# Fitting a nanobody to a GST N-terminal domain

A single phenylalanine stands out on the helical face of this target, a GST N-terminal domain-containing protein. It is the site's only aromatic residue, set among small alanines and a scattering of charged side chains. Our binder is a 115-residue nanobody, which we alter one variant at a time, comparing each with the current lead. Every structure and outcome here is computed, and none has been tested in the lab.

Target: MSDTTSRPIVYFKNNCPFCLKVKLFLLEAGMMDDVEIREFEPGSKQEKEIRAELDTRLEKVSFPSAQLEPGRYIAESDDIIAFLAARSGREPASMPVLNNYVEGALKPMLKLWKENLELKAAAA

Starting nanobody: QVQLQESGGGLVQAGGSLRLSCAVSGITVGGSIIYWYRQAPGKQRELVAIIAKEGDPNYADSAKGRFTISRDNTKNTVYLQMDNLKPEDTAVYYCNANEGSDYYWGQGTQVTVSS

In silico complex, binder last:
Amino acid sequence: MSDTTSRPIVYFKNNCPFCLKVKLFLLEAGMMDDVEIREFEPGSKQEKEIRAELDTRLEKVSFPSAQLEPGRYIAESDDIIAFLAARSGREPASMPVLNNYVEGALKPMLKLWKENLELKAAAA
Amino acid sequence: QVQLQESGGGLVQAGGSLRLSCAVSGITVGGSIIYWYRQAPGKQRELVAIIAKEGDPNYADSAKGRFTISRDNTKNTVYLQMDNLKPEDTAVYYCNANEGSDYYWGQGTQVTVSS
Repeated sequence: MSDTTSRPIVYFKNNCPFCLKVKLFLLEAGMMDDVEIREFEPGSKQEKEIRAELDTRLEKVSFPSAQLEPGRYIAESDDIIAFLAARSGREPASMPVLNNYVEGALKPMLKLWKENLELKAAAA
Repeated sequence: QVQLQESGGGLVQAGGSLRLSCAVSGITVGGSIIYWYRQAPGKQRELVAIIAKEGDPNYADSAKGRFTISRDNTKNTVYLQMDNLKPEDTAVYYCNANEGSDYYWGQGTQVTVSS
């Protein structure tokens, strides 16, 4: 009988800004080897397989997602980062590369996207 | 404006208990991830406990079995119950909230455990 402790599994969609957020946390925290990464190209066979797995465990499938322990699944990038922070003792609020991405790229991109949608709705 | 205010610190004998509170305004604790950290003199700040928006609390090894984090959404407050306190628990305790990928800090509350 195996007594092996399994690593958390993190599910990434390639080219996803919130997935990149979790990857940057992992890199800056030195945790890339502490998790199992399952990443897929959008539209691939792997995407269908991963979505089928997650659909049985999550109310709504989204990326990034994680299996923290066998049978325990979560989604949402900040919730995943909080769990990983608890395992590593790292302080996400103070990580300069991660926070520079969030403040300098991710949030501005989301703001511009929201404004674009509002402008299109007003033009309709 | 977002504000976090810790309270409940003080001087306690070893083996005793304290309950820290983090009163939050400007955001909801139910929509936030709340971290408790502590910093002893001359040491780096270290994680103690986390309570996520959904899901179970998580604890640092030094806190497991002795500390309990909880949330009261009606009072918009997060608590850290600390039991069986030891001199090495002496530190300033800070709450930290993540809401919408913005981080907010309290100013801290001093906990001193005498032997």

Numbering runs sequentially along each chain and follows no antibody scheme. At the start, the nanobody's CDR1 and CDR2 lie along the target helix running from Asp78 to Ala86. CDR3 reaches the target's Lys21, Pro92, Ala93 and Lys107, while framework residues meet its Glu91.

## 1. Positions 33, 101 and 102

Problem: What happens when the nanobody takes I33L in CDR1 together with S101T and D102T in CDR3?

Solution: The modelled interface deteriorates sharply, and the starting design remains the lead. There, Ile33 rests against the target's Asp78, Asp79 and Ala82. Ser101 hydrogen bonds to the target's Lys21 and Asp78, and Asp102 forms a salt bridge with its Lys107, despite lying near its like-charged Glu103.

The model cannot place the variant reliably. Threonine cannot make that salt bridge, and the other changes reshape side chains already in contact, but we cannot tell which matters most.

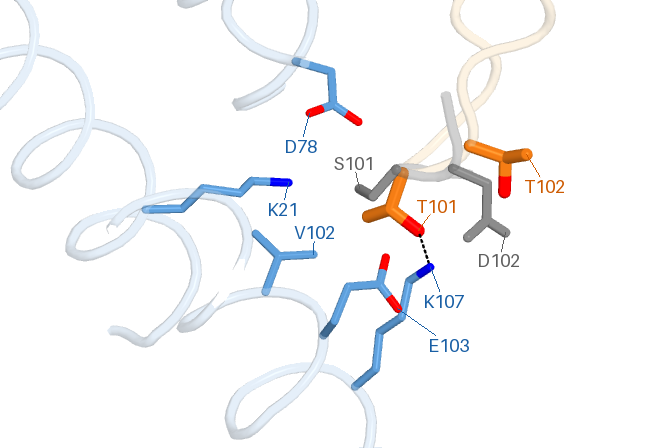
The S101T and D102T changes near the target's Lys21, Asp78, Glu103 and Lys107, with old side chains in gray, new ones in orange and target residues in blue. Throughout, dashed lines are the polar contacts of just the one model drawn; only those that persist from model to model count as bonds in the text.

## 2. Position 58

Problem: How does the nanobody respond to N58D, which adds a negative charge to CDR2?

Solution: By the model, it is far less likely to bind, so the change is dropped. Asn58 sits against the target's Ala86, whereas the variant has no dependable pose. Aspartate is nearly the same shape as asparagine, which points to chemistry: a charge is probably costly to bury against a nonpolar patch.

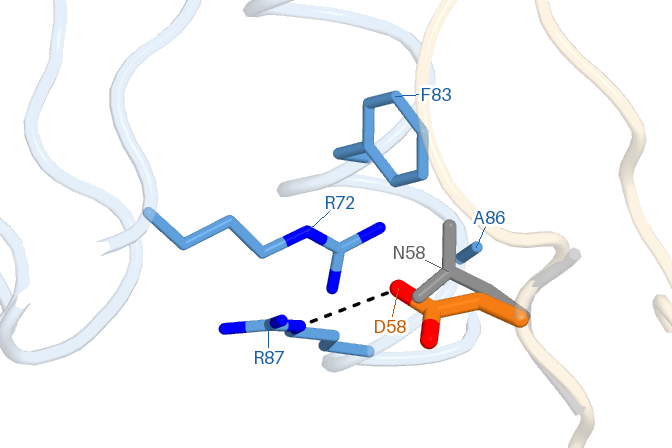
The N58D change beside the target's Arg72, Phe83, Ala86 and Arg87.

## 3. Position 100

Problem: What does G100F do, putting an aromatic ring into CDR3?

Solution: It makes the modelled interface much worse, and the lead stands. Gly100 only grazes the target's Lys107, and with phenylalanine the model finds no convincing arrangement. Replacing glycine adds bulk and restricts the backbone, which this version of the nanobody may not accommodate, though so faint a contact explains little.

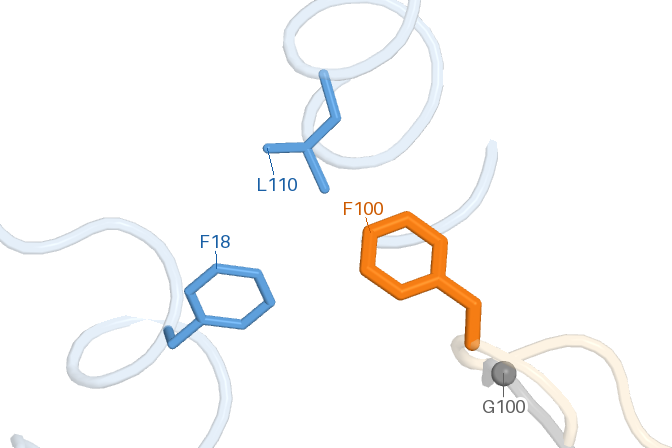
The G100F change with the target's Phe18 and Leu110.

## 4. Position 56

Problem: What comes of D56E, lengthening an acidic side chain in CDR2?

Solution: Predicted binding becomes much less likely, and the change is discarded. Asp56 just brushes the target's Arg72. A longer acid might seem a good way to reach that positive charge, yet the variant's placement becomes uncertain. The contacts do not explain why.

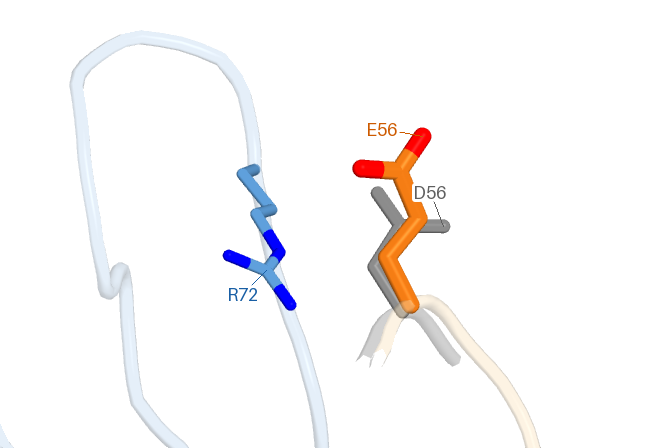
The D56E change near the target's Arg72, with the variant laid onto the earlier design's pose.

## 5. Position 103

Problem: How does Y103Q, exchanging a CDR3 ring for an amide, affect the complex?

Solution: The modelled interface deteriorates badly, so the tyrosine stays. The nanobody's Tyr103 lies against the target's Pro92 and Ala93, and the glutamine variant cannot be docked with confidence. Aromatic rings stack well on proline, and a flexible polar chain is probably a poor substitute for that flat surface.

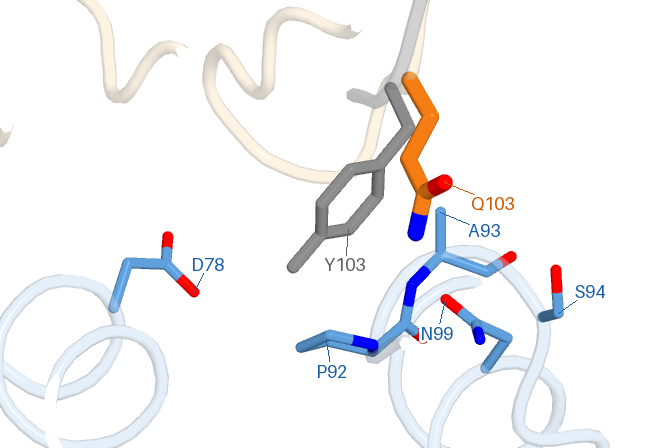
The Y103Q change near the target's Pro92 and Ala93, with the variant laid onto the earlier design's pose.

## 6. Position 53

Problem: What follows from K53R, trading one positive residue for another in CDR2?

Solution: The modelled interface improves greatly, and this variant becomes the current lead. Lys53 hardly reaches the target's Asp79, but Arg53 forms a salt bridge with it. The nanobody's Asn98 also settles against the target's Asp78.

Arginine reaches a little farther than lysine, and its flat guanidinium group pairs well with a carboxylate. That likely turns a nearby charge into a useful anchor.

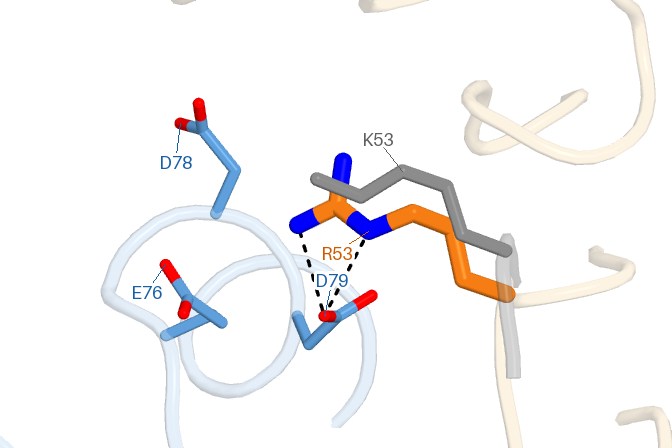
The K53R change beside the target's Glu76, Asp78 and Asp79.

## 7. Position 103

Problem: With Arg53 in place, what is the effect of Y103E in CDR3?

Solution: This variant is far less likely to bind, by the model, and is set aside. The tyrosine's contacts with the target's Pro92 and Ala93 give way to a complex with no trustworthy pose. Glutamate, like glutamine, lacks a ring, and it also brings a charge to a nonpolar spot. The missing ring is the simplest explanation for both results.

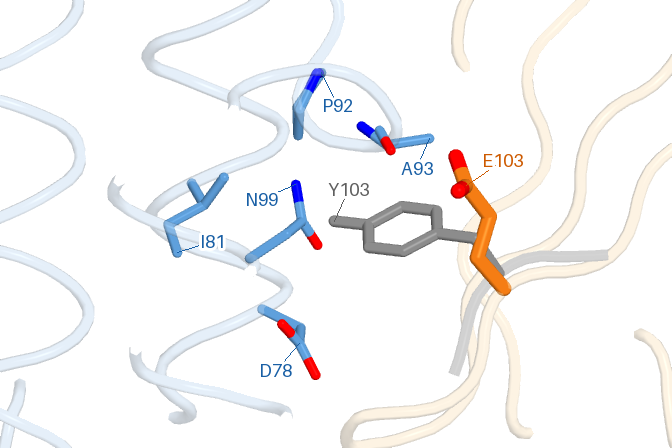
The Y103E change near the target's Pro92 and Ala93, with the variant laid onto the earlier design's pose.

## 8. Positions 52, 56 and 100

Problem: What happens when A52L and D56I in CDR2 arrive together with G100F in CDR3?

Solution: The modelled interface improves, and all three changes join the current lead. Ala52 only skims the target's Asp79, whereas Leu52 presses against both Asp79 and Phe83. Ile56 lies against the target's Arg72, which Asp56 scarcely met. Phe100, like the glycine before it, makes only glancing contact, here with the target's Asp78 and Lys107.

Elsewhere, the nanobody's Asn58 gains a hydrogen bond to the backbone of Phe83, Arg53 adds a backbone hydrogen bond with Asp79, and Leu47 reaches the target's Ala85. Its Asn98 loses touch with Asp78, and its Trp105 with Ala93.

Fuller nonpolar packing by CDR2 is a plausible cause, but no single change can take the credit. G100F did badly alone in the starting design, so its effect appears to depend on context.

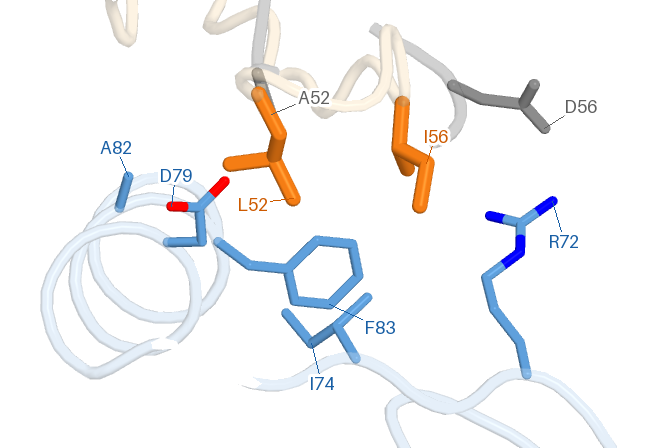
The A52L and D56I changes among the target's Arg72, Ile74, Asp79, Ala82 and Phe83.

## 9. Position 35

Problem: What does Y35G, removing a CDR1 side chain, do to the interface?

Solution: The modelled interface deteriorates, and the current lead keeps its tyrosine. Tyr35 spans the target's Ala82 and Pro92, while Gly35 makes no lasting contact. The nanobody's Leu47 also loses the target's Ala85, and its Tyr103 loses Pro92. The ring seems both to fill space and to support the packing around it.

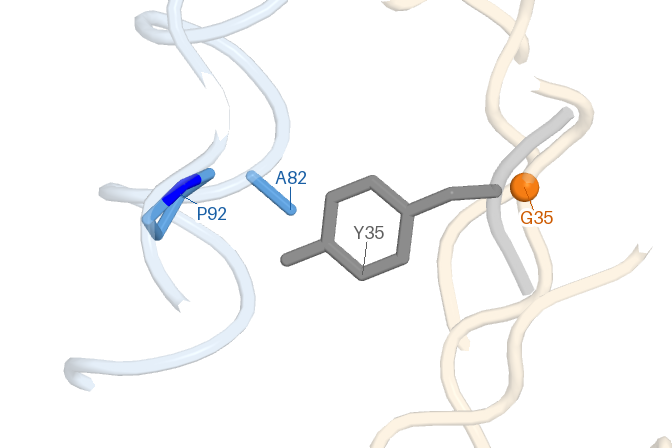
The Y35G change beside the target's Ala82 and Pro92.

## 10. Position 54

Problem: And what of E54G, removing a side chain from CDR2?

Solution: The modelled interface is about as good as before, and the change is not kept. Glu54 has only a marginal encounter with the target's Ile74 and Asp79, and glycine has no consistent contact. The nanobody's Ile56 picks up the target's Leu68, without evident benefit. The glutamate probably contributes little.

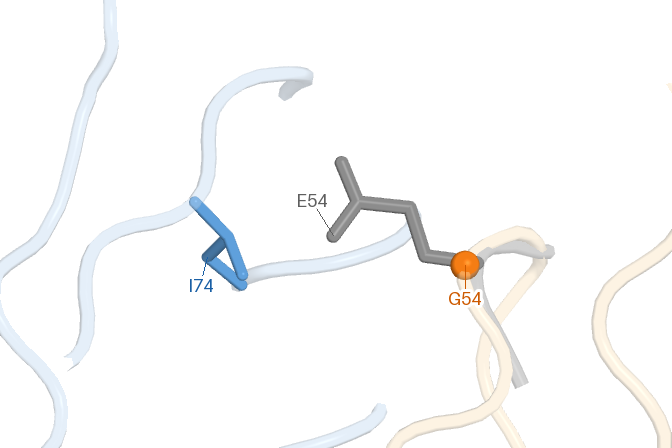
The E54G change near the target's Ile74.

## 11. Position 58

Problem: How does the current lead take N58A in CDR2?

Solution: By the model it is about as likely to bind, so Asn58 stays. Alanine still touches the target's Phe83, but gives up the hydrogen bond to its backbone and the contact with Ala86. Meanwhile the nanobody's Arg53 gains packing against Asp79, and Leu52 slips off Phe83.

The hydrogen bond thus looks dispensable. That fits charge being the trouble with N58D, although that change was made in a different background.

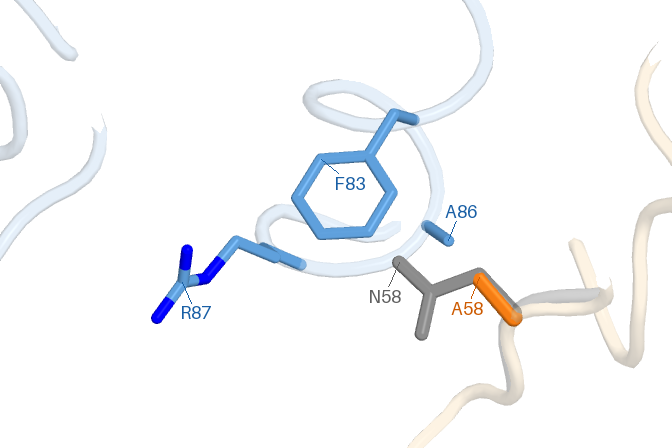
The N58A change beside the target's Phe83, Ala86 and Arg87.

## 12. Position 50

Problem: What results from I50V, trimming one carbon from a CDR2 side chain?

Solution: The model finds this variant more likely to bind, and it becomes the current lead. Ile50 had come to sit only loosely by the target's Ala82, Phe83 and Ala86, whereas Val50 fits against Ala82. The nanobody's Leu52 now reaches Ala82 too, Arg53 leans on Asp79, and Ile56 meets Phe83. The smaller side chain may let the whole loop settle closer to the helix.

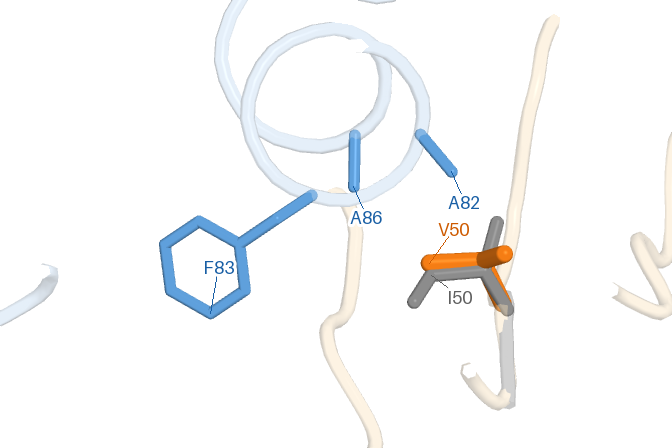
The I50V change facing the target's Ala82, Phe83 and Ala86.

## 13. Position 96

Problem: What is the effect of N96L, a nonpolar substitution at the base of CDR3?

Solution: The modelled interface holds roughly level, and the change is left behind. Asn96 has no steady partner on the target, and leucine only brushes its Ala93. The nanobody's Tyr35 loses the target's Pro92, Ile56 loses Phe83, and Ser101 loses a backbone hydrogen bond with Lys107. The contacts do not show why these losses cost so little.

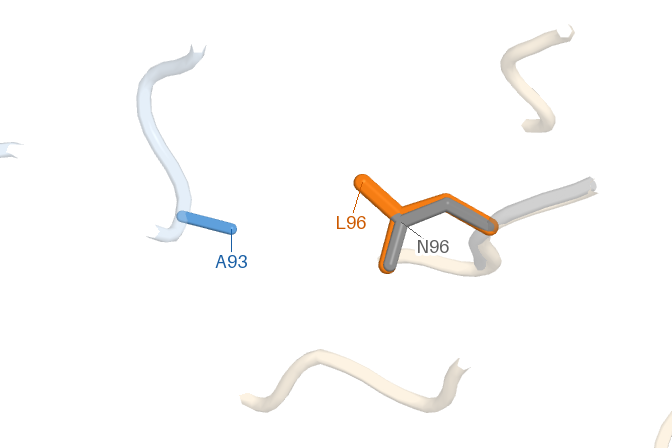
The N96L change near the target's Ala93.

## 14. Positions 33, 100 and 103

Problem: What happens with three new charges, I33R in CDR1 plus F100E and Y103R in CDR3?

Solution: The modelled interface deteriorates severely, and none is adopted. In the current lead, Ile33 fits against the target's Asp78, Asp79 and Ala82, Phe100 skims Asp78 and Lys107, and Tyr103 covers Pro92 and Ala93. The variant has no reliable pose.

Arginine at position 33 might look suited to the two aspartates, but this combination cannot test that idea. Given the earlier variants, losing the ring at position 103 could be enough to explain the result.

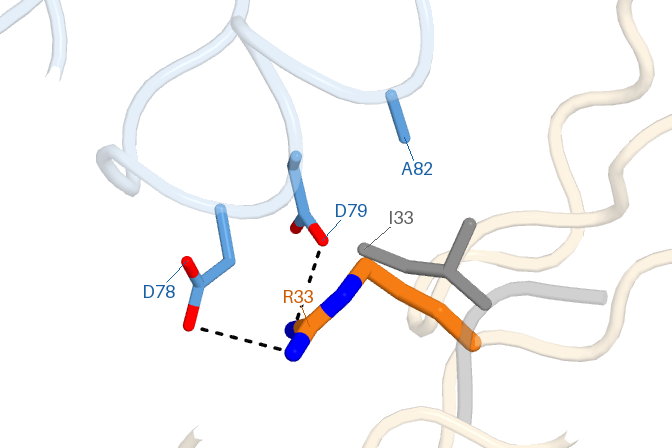
The I33R change beside the target's Asp78, Asp79 and Ala82.

## 15. Position 103

Problem: What does Y103F do, deleting a hydroxyl group from CDR3?

Solution: Predicted binding is essentially unchanged, and the current lead retains tyrosine. Phenylalanine lies against the target's Pro92 and Ala93 just as tyrosine does. Set beside the glutamine and glutamate variants, this suggests that the ring does the work and the hydroxyl is optional.

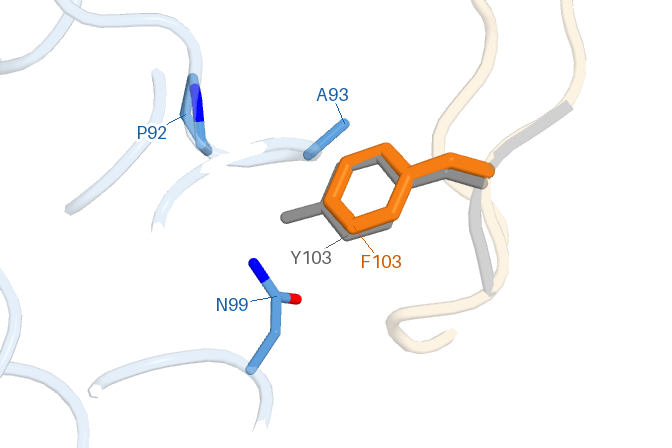
The Y103F change beside the target's Pro92, Ala93 and Asn99.

## 16. Position 58

Problem: How does N58A fare in CDR2 now that Val50 is present?

Solution: Once again the modelled interface neither improves nor deteriorates appreciably, and Asn58 remains. Alanine keeps contact with the target's Phe83 while losing the backbone hydrogen bond and Ala86. This time the nanobody's Ile56 also lets go of Phe83. A small neutral residue seems adequate here in both backgrounds.

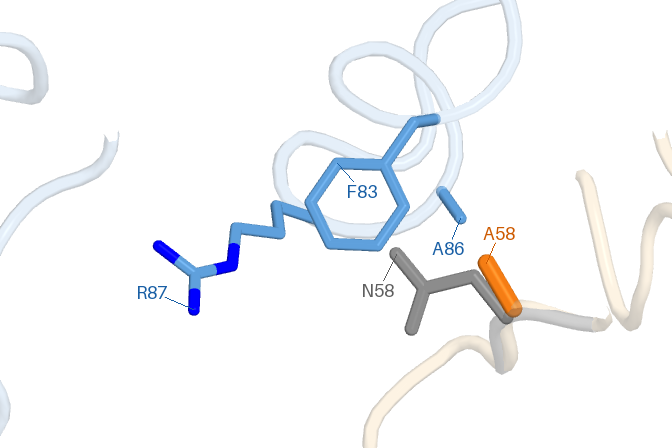
The N58A change in the Val50 background, beside the target's Phe83, Ala86 and Arg87.

## What this target wants

The best design is variant 12, which carries I50V, A52L, K53R, D56I and G100F. Its interface is predicted with confidence, and by the model it is far more likely to bind than the starting nanobody.

Final nanobody: QVQLQESGGGLVQAGGSLRLSCAVSGITVGGSIIYWYRQAPGKQRELVAVILREGIPNYADSAKGRFTISRDNTKNTVYLQMDNLKPEDTAVYYCNANEFSDYYWGQGTQVTVSS

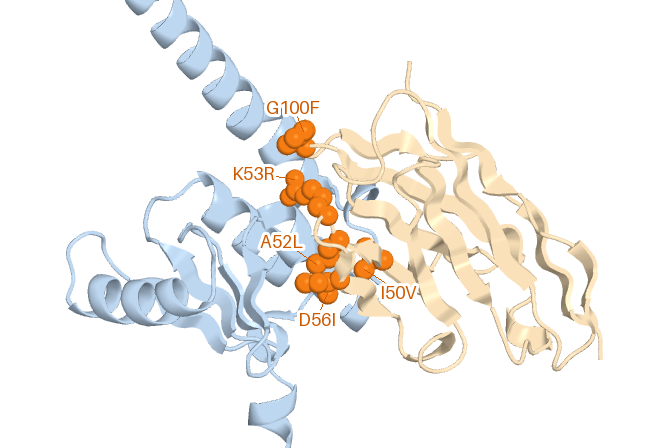
The final complex, with the target in pale blue, the nanobody in pale orange and the side chains that differ from the start as orange spheres.

The predictions favor a close fit between CDR2 and the target's Asp79, Ala82 and Phe83. That means arginine at nanobody position 53 to pair with Asp79, and a compact valine at 50 against Ala82. Nonpolar Leu52 and Ile56 cover Phe83, although they were only tested together, alongside Phe100.

The predictions also favor rings beside the target's Pro92: tyrosine at nanobody position 35, and tyrosine or phenylalanine at 103. The nanobody's Ile33, Ser101 and Asp102 keep their starting contacts, as does its Arg45 with a salt bridge to the target's Glu91, but none was tested alone. Positions 54 and 96 tolerate the changes tried, and 58 accepts asparagine or alanine.

The changes to avoid, by the model, are glycine at 35, a polar or charged replacement for the ring at 103, aspartate at 58 and glutamate at 56. Phenylalanine at 100 calls for caution, since it is predicted to do badly as a lone change to the starting design.